# An antibody against a helix-turn-helix domain protein

A tryptophan near the start of the target chain lies against the antibody's second heavy-chain loop. The target is a helix-turn-helix domain protein from Eubacteriales, and the binder is an antibody Fv.

Target sequence: MQRRETAWERVPVVMDLSYAAILLGVSLDRLRKLAQRGEFPAFKVGKLWRVNKTDMLFYIQKQVKTS

Starting design: VH: QVQLPESGPRLVKPSETLSLTCSVSGEKINKGFKLWTWIRQHPGKGLEWIGNILKQNLAFYSPSLKTRLTISIDTSKNQFYLRLNSATAADTAVYYCARRGEDNGDDDDGTEAMDVWGQGTTVTVSS VL: DIVMTQSPLSLPVTPGEPASISCRSSQSYSLPDGKSLIDWYLQKPGQSPQLLIYLASNRASGVPDRFSGSGSGTYFTLKISRVEAEDVGVYYCMQSPIELSTFGQGTKVEIK

In silico complex, binder last:
């Protein structure tokens, strides 16, 4: 079954970590560990991890490029 | 070695959907953070970026085309696709697929740019 | 909107002489480390485009050292120190943020 794509324009300005994990194609547990180690640009509001859309974009851009 | 042949109908009637397939060989499309990219070139004109997609169906679209445009990916077939609805003569072009970024699972020598291109396929939109 | 403006649009050259192509962008895009998101491509006659330079100044694998890129902010330059006959074709700069990549109009380099 073909899943419908997610257009970047529809991504929220702030998202929870579970949604970010879906967009990146990684498990929530893995992404939480990266966030806890400061290796993924997430921040906490209370006990909940959040991700800014712009930080997500820079993260993706950096992951595409290496040198 | 990585190859990106484009395929699909070469003639599309106005108002119909332009549909193309990029078949990826020599690597797995679902590995890493590569952007699978569509670009076109109108007759006698320059290159135009259409959009790109990550393996998890996260797509980035050119603003001028986004209302008609869908890019999709099927990792089980190692393919990604272009659909452009409501075609007009202005969509007549050579269409290229490209890989942006190298698989960097080991963080060695990736580039952020389109280092592998398909050969291009000409699509004519005409009655 | 990103507008990428190349100059010149046509560049007749004599083999052995240097050549220079400029690219101006309406906006600046860079990575957090300061690297500019500017790439250069060459499309030789009858061929698909090929990558020459990425991140403003890095030569792609197999690209001769006579090609160099430089610049920052909104102004970038591709230089060919000594043009060869095989260098003819159309050169494109591209500002390459992943959410909106934009090519320049192209500079046609040909032997005069």
């Amino acid at each position: 079954m073909q899943r419908r794509e997610t257009a970047w324009e529809r991504v929220p300005v702030v998202m929870d970590l579970s949604y970010a994990a879906i967009l990146l194609g990684v498990s929530l547990d893995r992404l939480r560990k990266l966030a806890q180690r400061g290796e993924f640009p997430a921040f906490k509001v209370g006990k909940l991890w959040r991700v800014n859309k712009t930080d997500m974009l820079f993260y993706i851009q950096k992951q595409v490029k290496t040198s | 070695q990585v190859q990106l042949p484009e395929s699909g109908p070469r003639l599309v009637k106005p108002s119909e959907t332009l549909s193309l397939t990029c078949s990826v060989s020599g690597e797995k499309i679902n590995k890493g953070f590569k952007l699978w990219t569509w670009i076109r070139q109108h007759p006698g004109k320059g290159l135009e970026w259409i959009g790109n997609i990550l393996k998890q169906n996260l797509a980035f679209y050119s603003p001028s085309l986004k209302t008609r445009l869908t890019i999709s990916i099927d990792t089980s077939k190692n393919q990604f696709y272009l659909r452009l609805n409501s075609a007009t003569a202005a969509d007549t072009a050579v269409y290229y697929c490209a890989r942006r970024g190298e698989d960097n699972g080991d963080d060695d020598d990736g580039t952020e740019a389109m280092d592998v291109w398909g050969q291009g396929t000409t699509v004519t939109v005409s009655s | 909107d990103i507008v990428m403006t190349q100059s010149p649009l046509s560049l007749p050259v004599t083999p052995g002489e240097p050549a220079s192509i400029s690219c101006r962008s309406s906006q600046s895009y860079s990575l957090p480390d300061g690297k500019s998101l500017i790439d250069w491509y060459l499309q030789k006659p009858g061929q698909s485009p090929q990558l020459l330079i990425y991140l403003a100044s890095n030569r792609a694998s197999g690209v001769p050292d006579r090609f160099s890129g430089s610049g920052s902010g909104t102004y970038f330059t591709l230089k060919i120190s000594r043009v060869e006959a095989e260098d003819v074709g159309v050169y494109y700069c591209m500002q390459s943020p992943i959410e909106l990549s934009t090519f320049g109009q192209g500079t046609k380099v040909e032997i005069k």

Every structure and binding outcome here is computed rather than measured. H: and L: mark the binder's heavy and light chains, each numbered sequentially, and unprefixed residues belong to the target. Each design is made from, and compared with, the parent sequence, meaning the best so far.

## Along the target's C-terminal helix

H:Ala113 has no steady target contact, while L:Pro32 rests on Phe58. Is it worth mutating H:alanine 113 to tyrosine and L:proline 32 to arginine?

Probably, yes. A large gain in binding is predicted, and both mutations enter the parent sequence. The pose shifts, H:Tyr113 meets Lys65, and L:Arg32 keeps Phe58 while forming a salt bridge with Asp55. Added packing and charge pairing plausibly help, though their contributions cannot be separated.

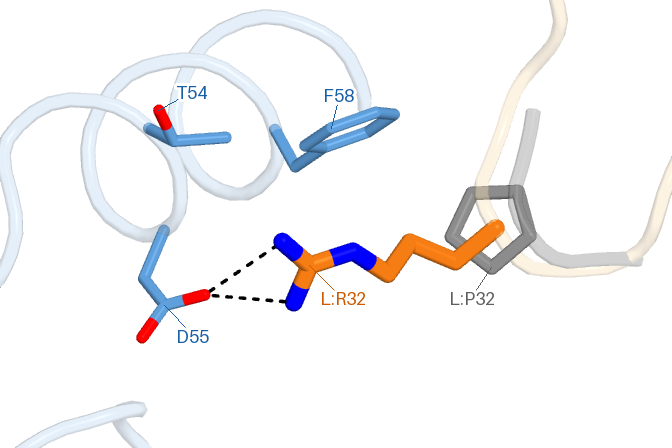
L:proline 32 to arginine beside Thr54, Asp55 and Phe58, with the old side chain gray, the new orange and target residues blue. Each close-up shows one of several predicted models, with close polar atoms joined by dashes; some don't hold up in repeat predictions, and the text doesn't count them.

L:Ile98 touches Leu57, Ile60 and Gln61, and its backbone hydrogen-bonds to Gln61. Could you say whether L:isoleucine 98 to tyrosine is favourable?

No, it is predicted to be strongly unfavourable. Tyrosine keeps Ile60 and Gln61 but leaves Leu57, which H:Phe60 picks up. Packing on Leu24, Val64 and Asp55 is lost elsewhere, suggesting that the bulky ring unsettles the wider fit.

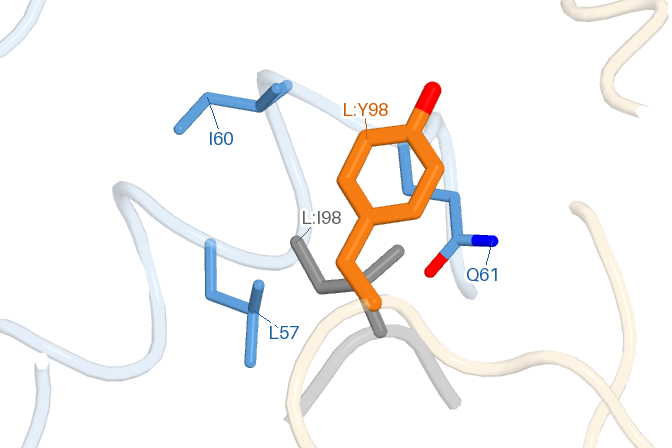
L:isoleucine 98 to tyrosine, with Leu57, Ile60 and Gln61.

## The Trp8 patch and the third heavy-chain loop

H:Phe60 lies against Trp8, and H:Gly101 grazes Val64. Mutating H:phenylalanine 60 to tyrosine and H:glycine 101 to valine leaves binding about equal: true or false?

False; predicted binding is far worse, and no reliable pose emerges. The hydroxyl may be hard to bury, or valine may strain a loop that needs glycine's flexibility, but neither mutation is tested alone.

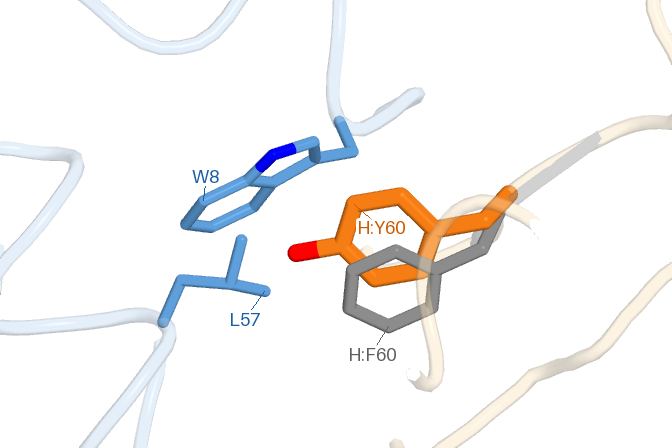
H:phenylalanine 60 to tyrosine, overlaid on the earlier pose beside Trp8 and Leu57.

H:Gly110 makes no lasting contact with the target. Can you tell whether H:glycine 110 to asparagine improves affinity?

No, predicted affinity is steady, so glycine stays. Asparagine finds no lasting partner either, which probably explains the indifference.

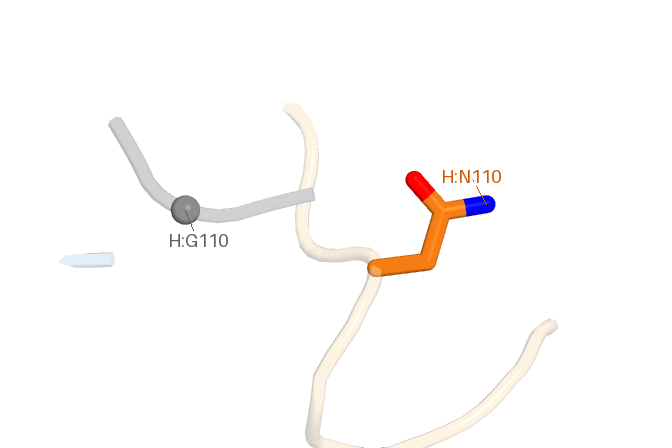
H:glycine 110 to asparagine, with the old binder overlaid on the new pose and no target residue close enough to draw.

H:Leu58 touches Thr6, Trp8 and Leu23. H:Ala59 touches Glu5 and pairs with Thr6 and Trp8 through backbone hydrogen bonds. Is H:leucine 58 to asparagine with H:alanine 59 to isoleucine worth making?

Probably not; binding is predicted to fall sharply, and the design cannot be placed with confidence. A polar amide may suit leucine's greasy surroundings poorly, or isoleucine may crowd the paired backbones.

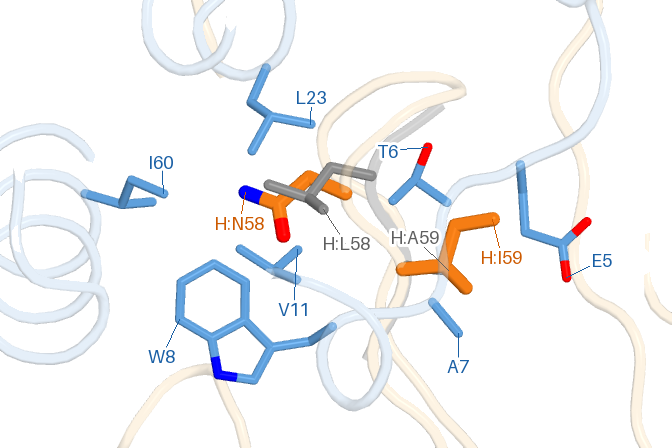
H:leucine 58 to asparagine and H:alanine 59 to isoleucine, overlaid on the earlier pose near Thr6, Trp8 and Leu23.

With H:Leu58 against Trp8 and L:Ile98 against Leu57, Ile60 and Gln61, would H:leucine 58 to asparagine plus L:isoleucine 98 to valine be favourable?

No, the prediction is strongly unfavourable, again without a trustworthy pose. Suspicion falls on the asparagine shared with the previous design, although this pair does not isolate it.

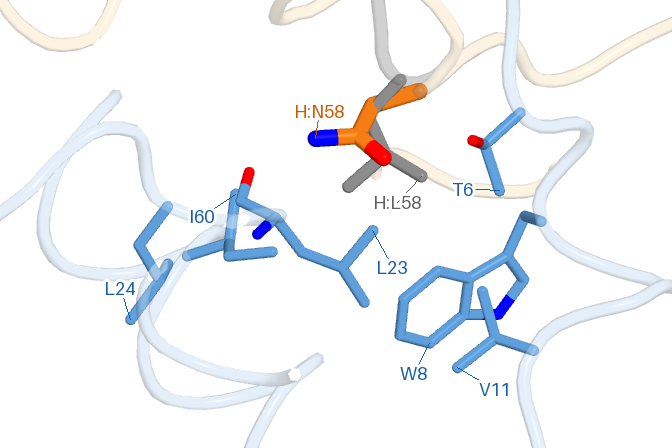
H:leucine 58 to asparagine, overlaid on the earlier pose near Trp8, Val11 and Leu23.

H:Ala59 sits against Glu5, its backbone paired with the target's. A design carrying only H:alanine 59 to threonine binds about as well as the parent sequence: true or false?

True, they are predicted to bind about equally, and alanine stays. Threonine keeps those contacts and adds a hydrogen bond to the Thr6 backbone. Nearby contacts are both gained and lost, perhaps cancelling any benefit.

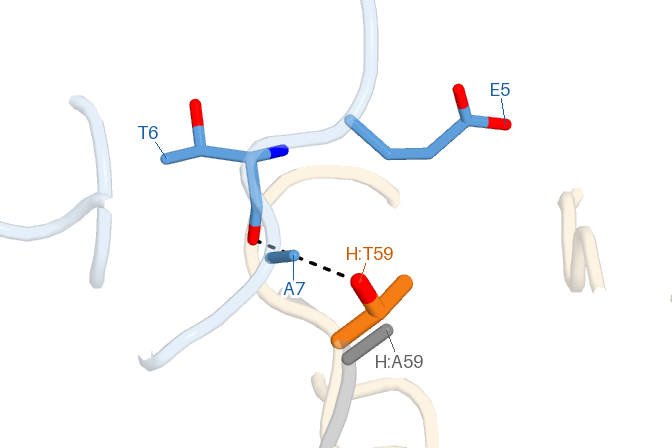
H:alanine 59 to threonine, with Glu5, Thr6 and Ala7.

H:Leu54 touches Ile60, while H:Tyr61 rests on Glu5 and Ala7 and hydrogen-bonds to Glu5. Do H:leucine 54 to threonine and H:tyrosine 61 to arginine improve affinity?

No, computed affinity drops steeply. H:Thr54 has no steady contact. H:Arg61 forms a salt bridge with Glu9 but approaches the positive Arg10, and H:Lys66 loses its own bridge to Glu9. Lost packing and repulsion may both contribute, while the new bridge merely replaces an old one.

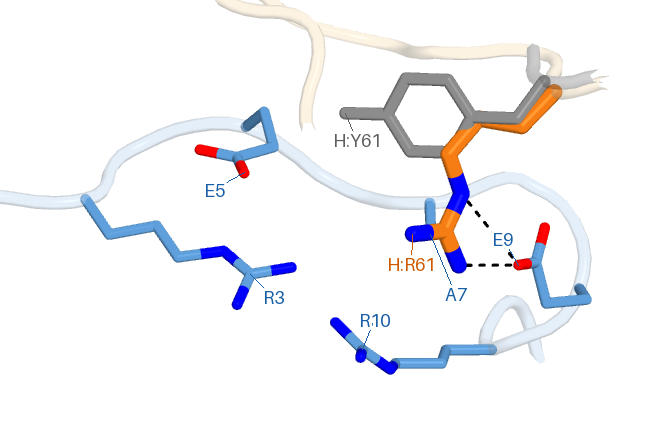
H:tyrosine 61 to arginine, with Glu5, Ala7, Glu9 and Arg10.

## Around Ile60 and Leu24

L:Ile98 still spans Leu57, Ile60 and Gln61. Is L:isoleucine 98 to valine worth making on its own?

Probably, yes. A gain in binding is predicted, and valine joins the parent sequence. It releases Leu57 but keeps Ile60, Gln61 and the backbone hydrogen bond. Among other adjustments, H:Phe33 reaches Tyr59, H:Ile53 meets Glu5, and H:Lys55 hydrogen-bonds to the Gly25 backbone.

Tyrosine also releases Leu57, so the likelier distinction is size: a smaller side chain may let the interface settle. The result also points to H:Asn58 as the liability in the earlier design containing this valine.

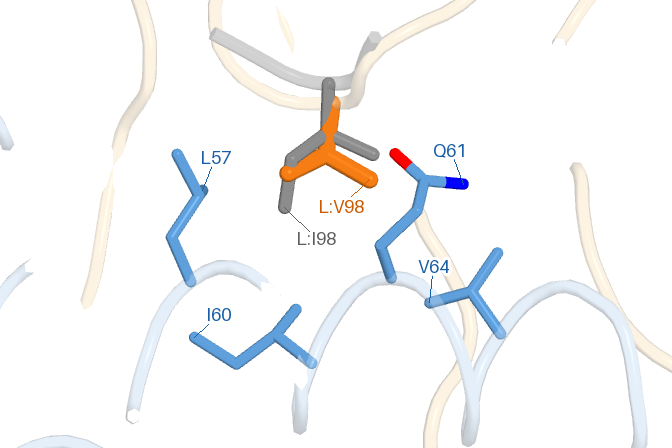
L:isoleucine 98 to valine, with Leu57, Ile60, Gln61 and Val64.

H:Phe33 now touches Leu24, Tyr59 and Gln63, and H:Ala59 holds its backbone pairing. Would you call H:phenylalanine 33 to serine with H:alanine 59 to methionine favourable?

No, it is modelled as strongly unfavourable. Serine retains only Gln63. Methionine keeps the pairing and lies along Glu5, Thr6 and Ala7, while H:Tyr61 loses its hydrogen bond to Glu5. Removing the ring is a plausible cause, but methionine may share the blame.

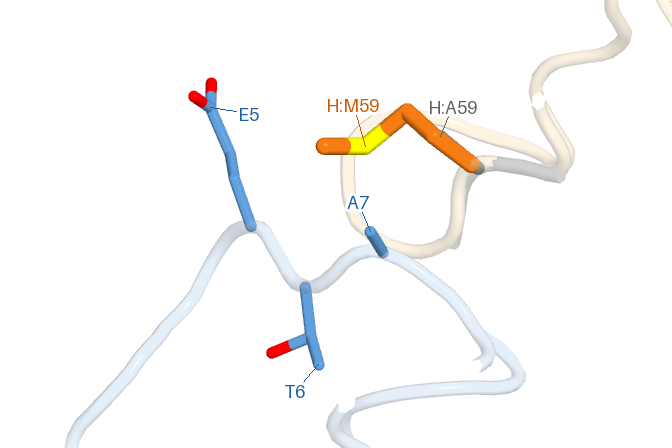
H:alanine 59 to methionine, with Glu5, Thr6 and Ala7.

## The two ends of the target chain

H:Glu102 only brushes Ser67. Mutating H:glutamate 102 to proline leaves binding about the same: true or false?

True, by prediction, so glutamate stays. Proline settles against Ser67, but packing on Tyr59, Glu5 and Glu9 is lost elsewhere. A contact with the target's terminal residue may be worth little.

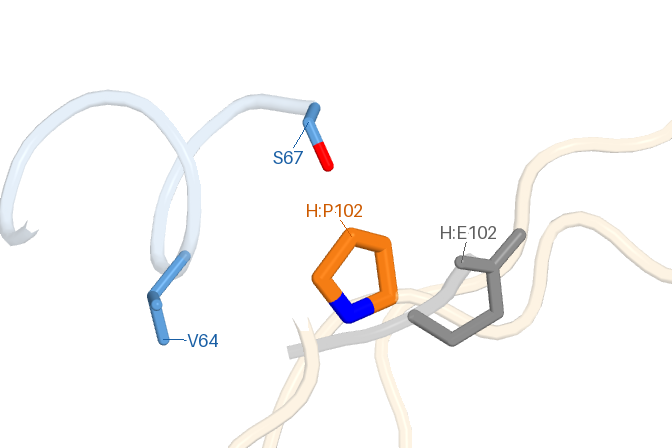
H:glutamate 102 to proline, with Val64 and Ser67.

H:Asn57 touches Leu23 and hydrogen-bonds to the backbones of Thr6 and Ile22, while H:Ala59 pairs with Thr6 and Trp8. Do H:asparagine 57 to isoleucine and H:alanine 59 to threonine raise affinity?

No, affinity is expected to hold steady, and neither is kept. Isoleucine loses the Ile22 bond but touches Arg4 and Leu23, and threonine meets Glu5. The backbone pairing survives at both positions and may matter more than these side chains.

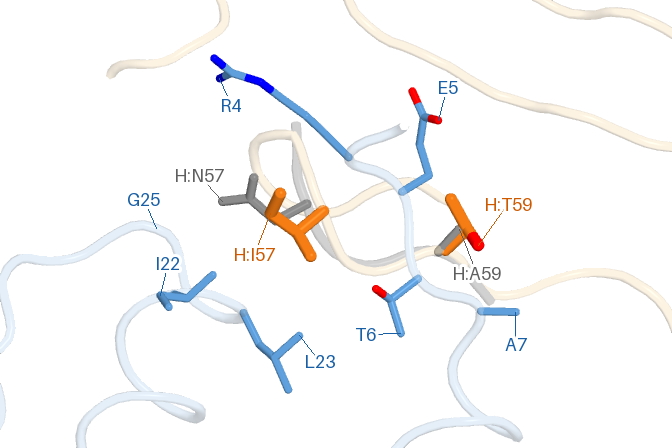
H:asparagine 57 to isoleucine and H:alanine 59 to threonine, with Arg4, Glu5, Thr6 and Leu23.

H:Thr111 has no regular partner on the target. Is H:threonine 111 to asparagine worth it?

Not for binding; no change is expected, and threonine remains. Asparagine also fails to engage the target, so this polar exchange seems to have little to act on.

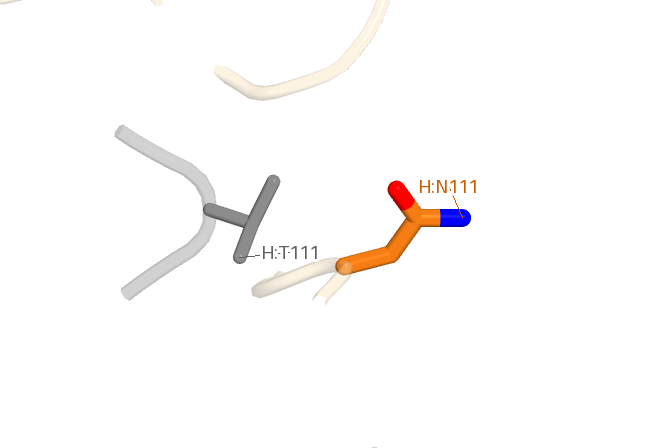
H:threonine 111 to asparagine, with the old binder overlaid on the new pose and no target residue within drawing range.

H:Ala59 pairs with Thr6 and Trp8, and H:Glu102 skims Ser67. Is it favourable to combine H:alanine 59 to threonine with H:glutamate 102 to proline?

The prediction is neutral, and the parent sequence stands. Threonine meets Glu5 and proline meets Val64 and Ser67, but H:Tyr61 loses its Glu5 bond and Ala7 contact. Gains and losses appear to balance.

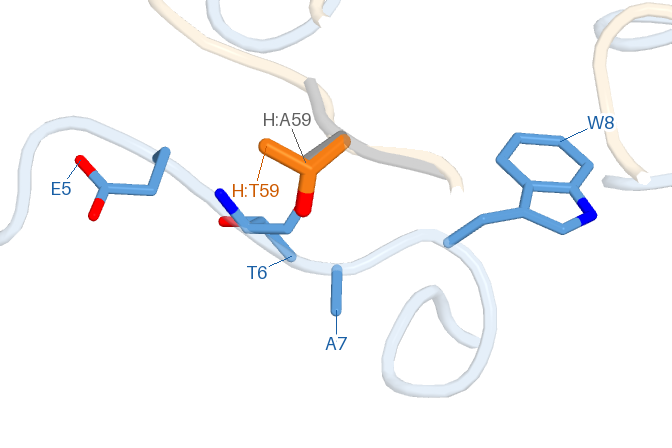
H:alanine 59 to threonine, with Glu5, Thr6, Ala7 and Trp8.

H:Glu102 and L:Pro97 scarcely reach Ser67 and Gln61, respectively. A design with H:glutamate 102 to proline and L:proline 97 to asparagine roughly matches the parent sequence: true or false?

True; modelled binding is about equal, and neither mutation is kept. H:Pro102 grazes Gln63 and Val64, and L:Asn97 grazes Gln61. Such marginal contacts presumably contribute little.

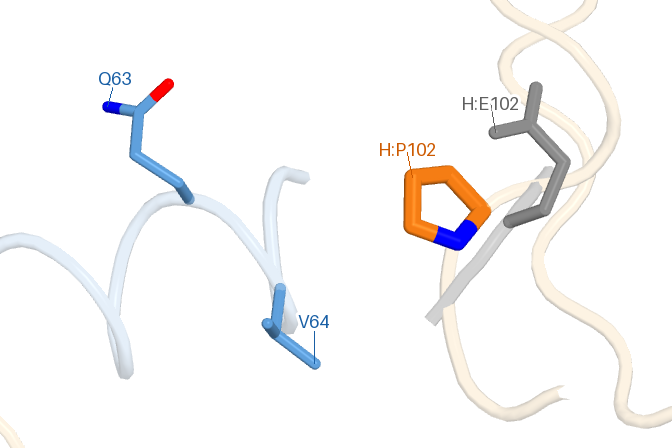
H:glutamate 102 to proline, with Gln63 and Val64.

With H:Glu102 brushing Ser67 and H:Thr111 unengaged, does H:glutamate 102 to proline plus H:threonine 111 to asparagine improve affinity?

No, predicted affinity is steady, and the parent sequence is unchanged. Proline rests on Val64 and Ser67, which asparagine just reaches. Extra contact at this edge again seems to buy little.

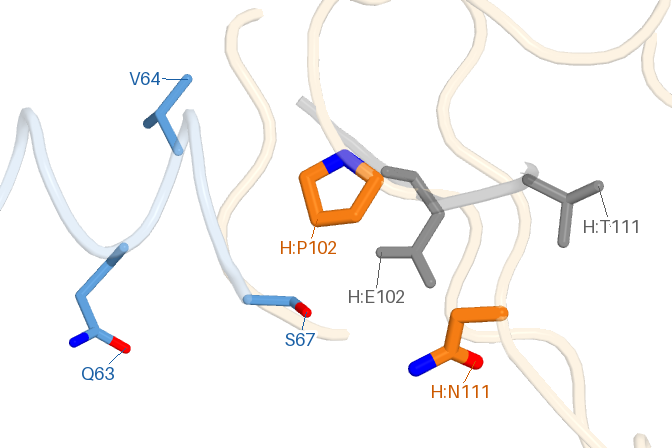
H:glutamate 102 to proline and H:threonine 111 to asparagine, with Gln63, Val64 and Ser67.

## The first loop of each binder chain

H:Phe33 lies among Leu24, Tyr59 and Gln63. Is H:phenylalanine 33 to asparagine worthwhile?

Probably not; a large fall in binding is predicted. Like serine, asparagine keeps only Gln63. This time the mutation stands alone, supporting the inference that the ring matters because it bridges hydrophobic side chains on separate helices.

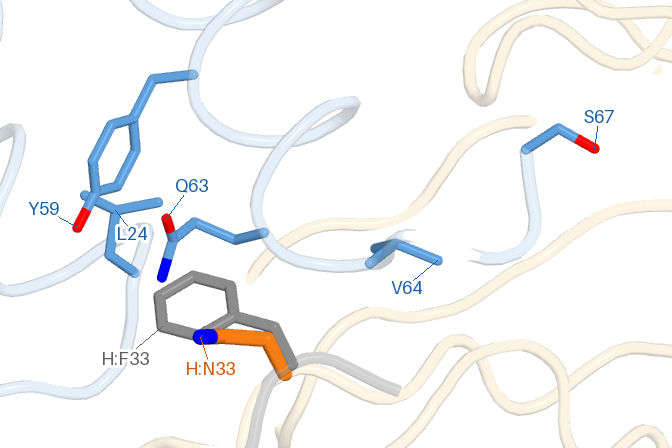
H:phenylalanine 33 to asparagine, with Leu24, Tyr59 and Gln63.

L:Leu37 leans on Gln61 and Lys65. Could you say whether L:leucine 37 to valine is favourable?

No, it is unfavourable, with weaker binding predicted. Valine makes no steady contact. Although still hydrophobic, it is probably too short to reach the carbon stems of these polar side chains.

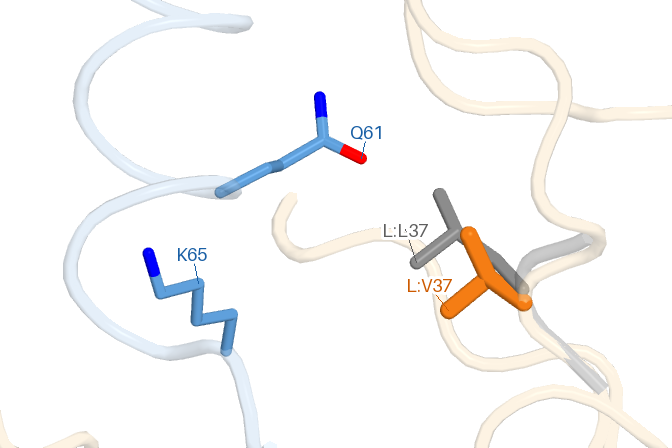
L:leucine 37 to valine, with Gln61 and Lys65.

## The whole interface

The best design carries H:alanine 113 to tyrosine, L:proline 32 to arginine and L:isoleucine 98 to valine. It has a confidently modelled interface and is predicted to bind far better than the start.

Final design: VH: QVQLPESGPRLVKPSETLSLTCSVSGEKINKGFKLWTWIRQHPGKGLEWIGNILKQNLAFYSPSLKTRLTISIDTSKNQFYLRLNSATAADTAVYYCARRGEDNGDDDDGTEYMDVWGQGTTVTVSS VL: DIVMTQSPLSLPVTPGEPASISCRSSQSYSLRDGKSLIDWYLQKPGQSPQLLIYLASNRASGVPDRFSGSGSGTYFTLKISRVEAEDVGVYYCMQSPVELSTFGQGTKVEIK

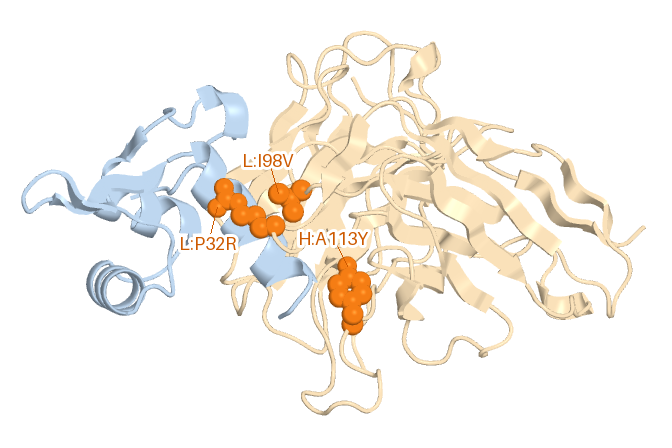
The whole final complex, with the target pale blue, the binder pale orange and side chains that differ from the start as orange spheres.

Along the target's C-terminal helix, the predictions favour hydrophobic side chains of fitting size: a ring at H:33 for Leu24 and Tyr59, leucine's reach at L:37, and compact valine at L:98. As a pair, they also favour L:Arg32 beside Asp55 and H:Tyr113 against Lys65.

Around Trp8, they favour keeping hydrophobic H:Leu58 and the backbone pairing through H:57 and H:59, where some side-chain variation is tolerated. H:Leu54, H:Phe60, H:Tyr61 and H:Gly101 also look best retained, though that evidence comes only from paired mutations.

The mutations tried at H:102, H:110, H:111 and L:97 offer no predicted gain. The choices the predictions argue against are small polar residues at H:33 or H:58, a bulky ring at L:98, and a shortened side chain at L:37.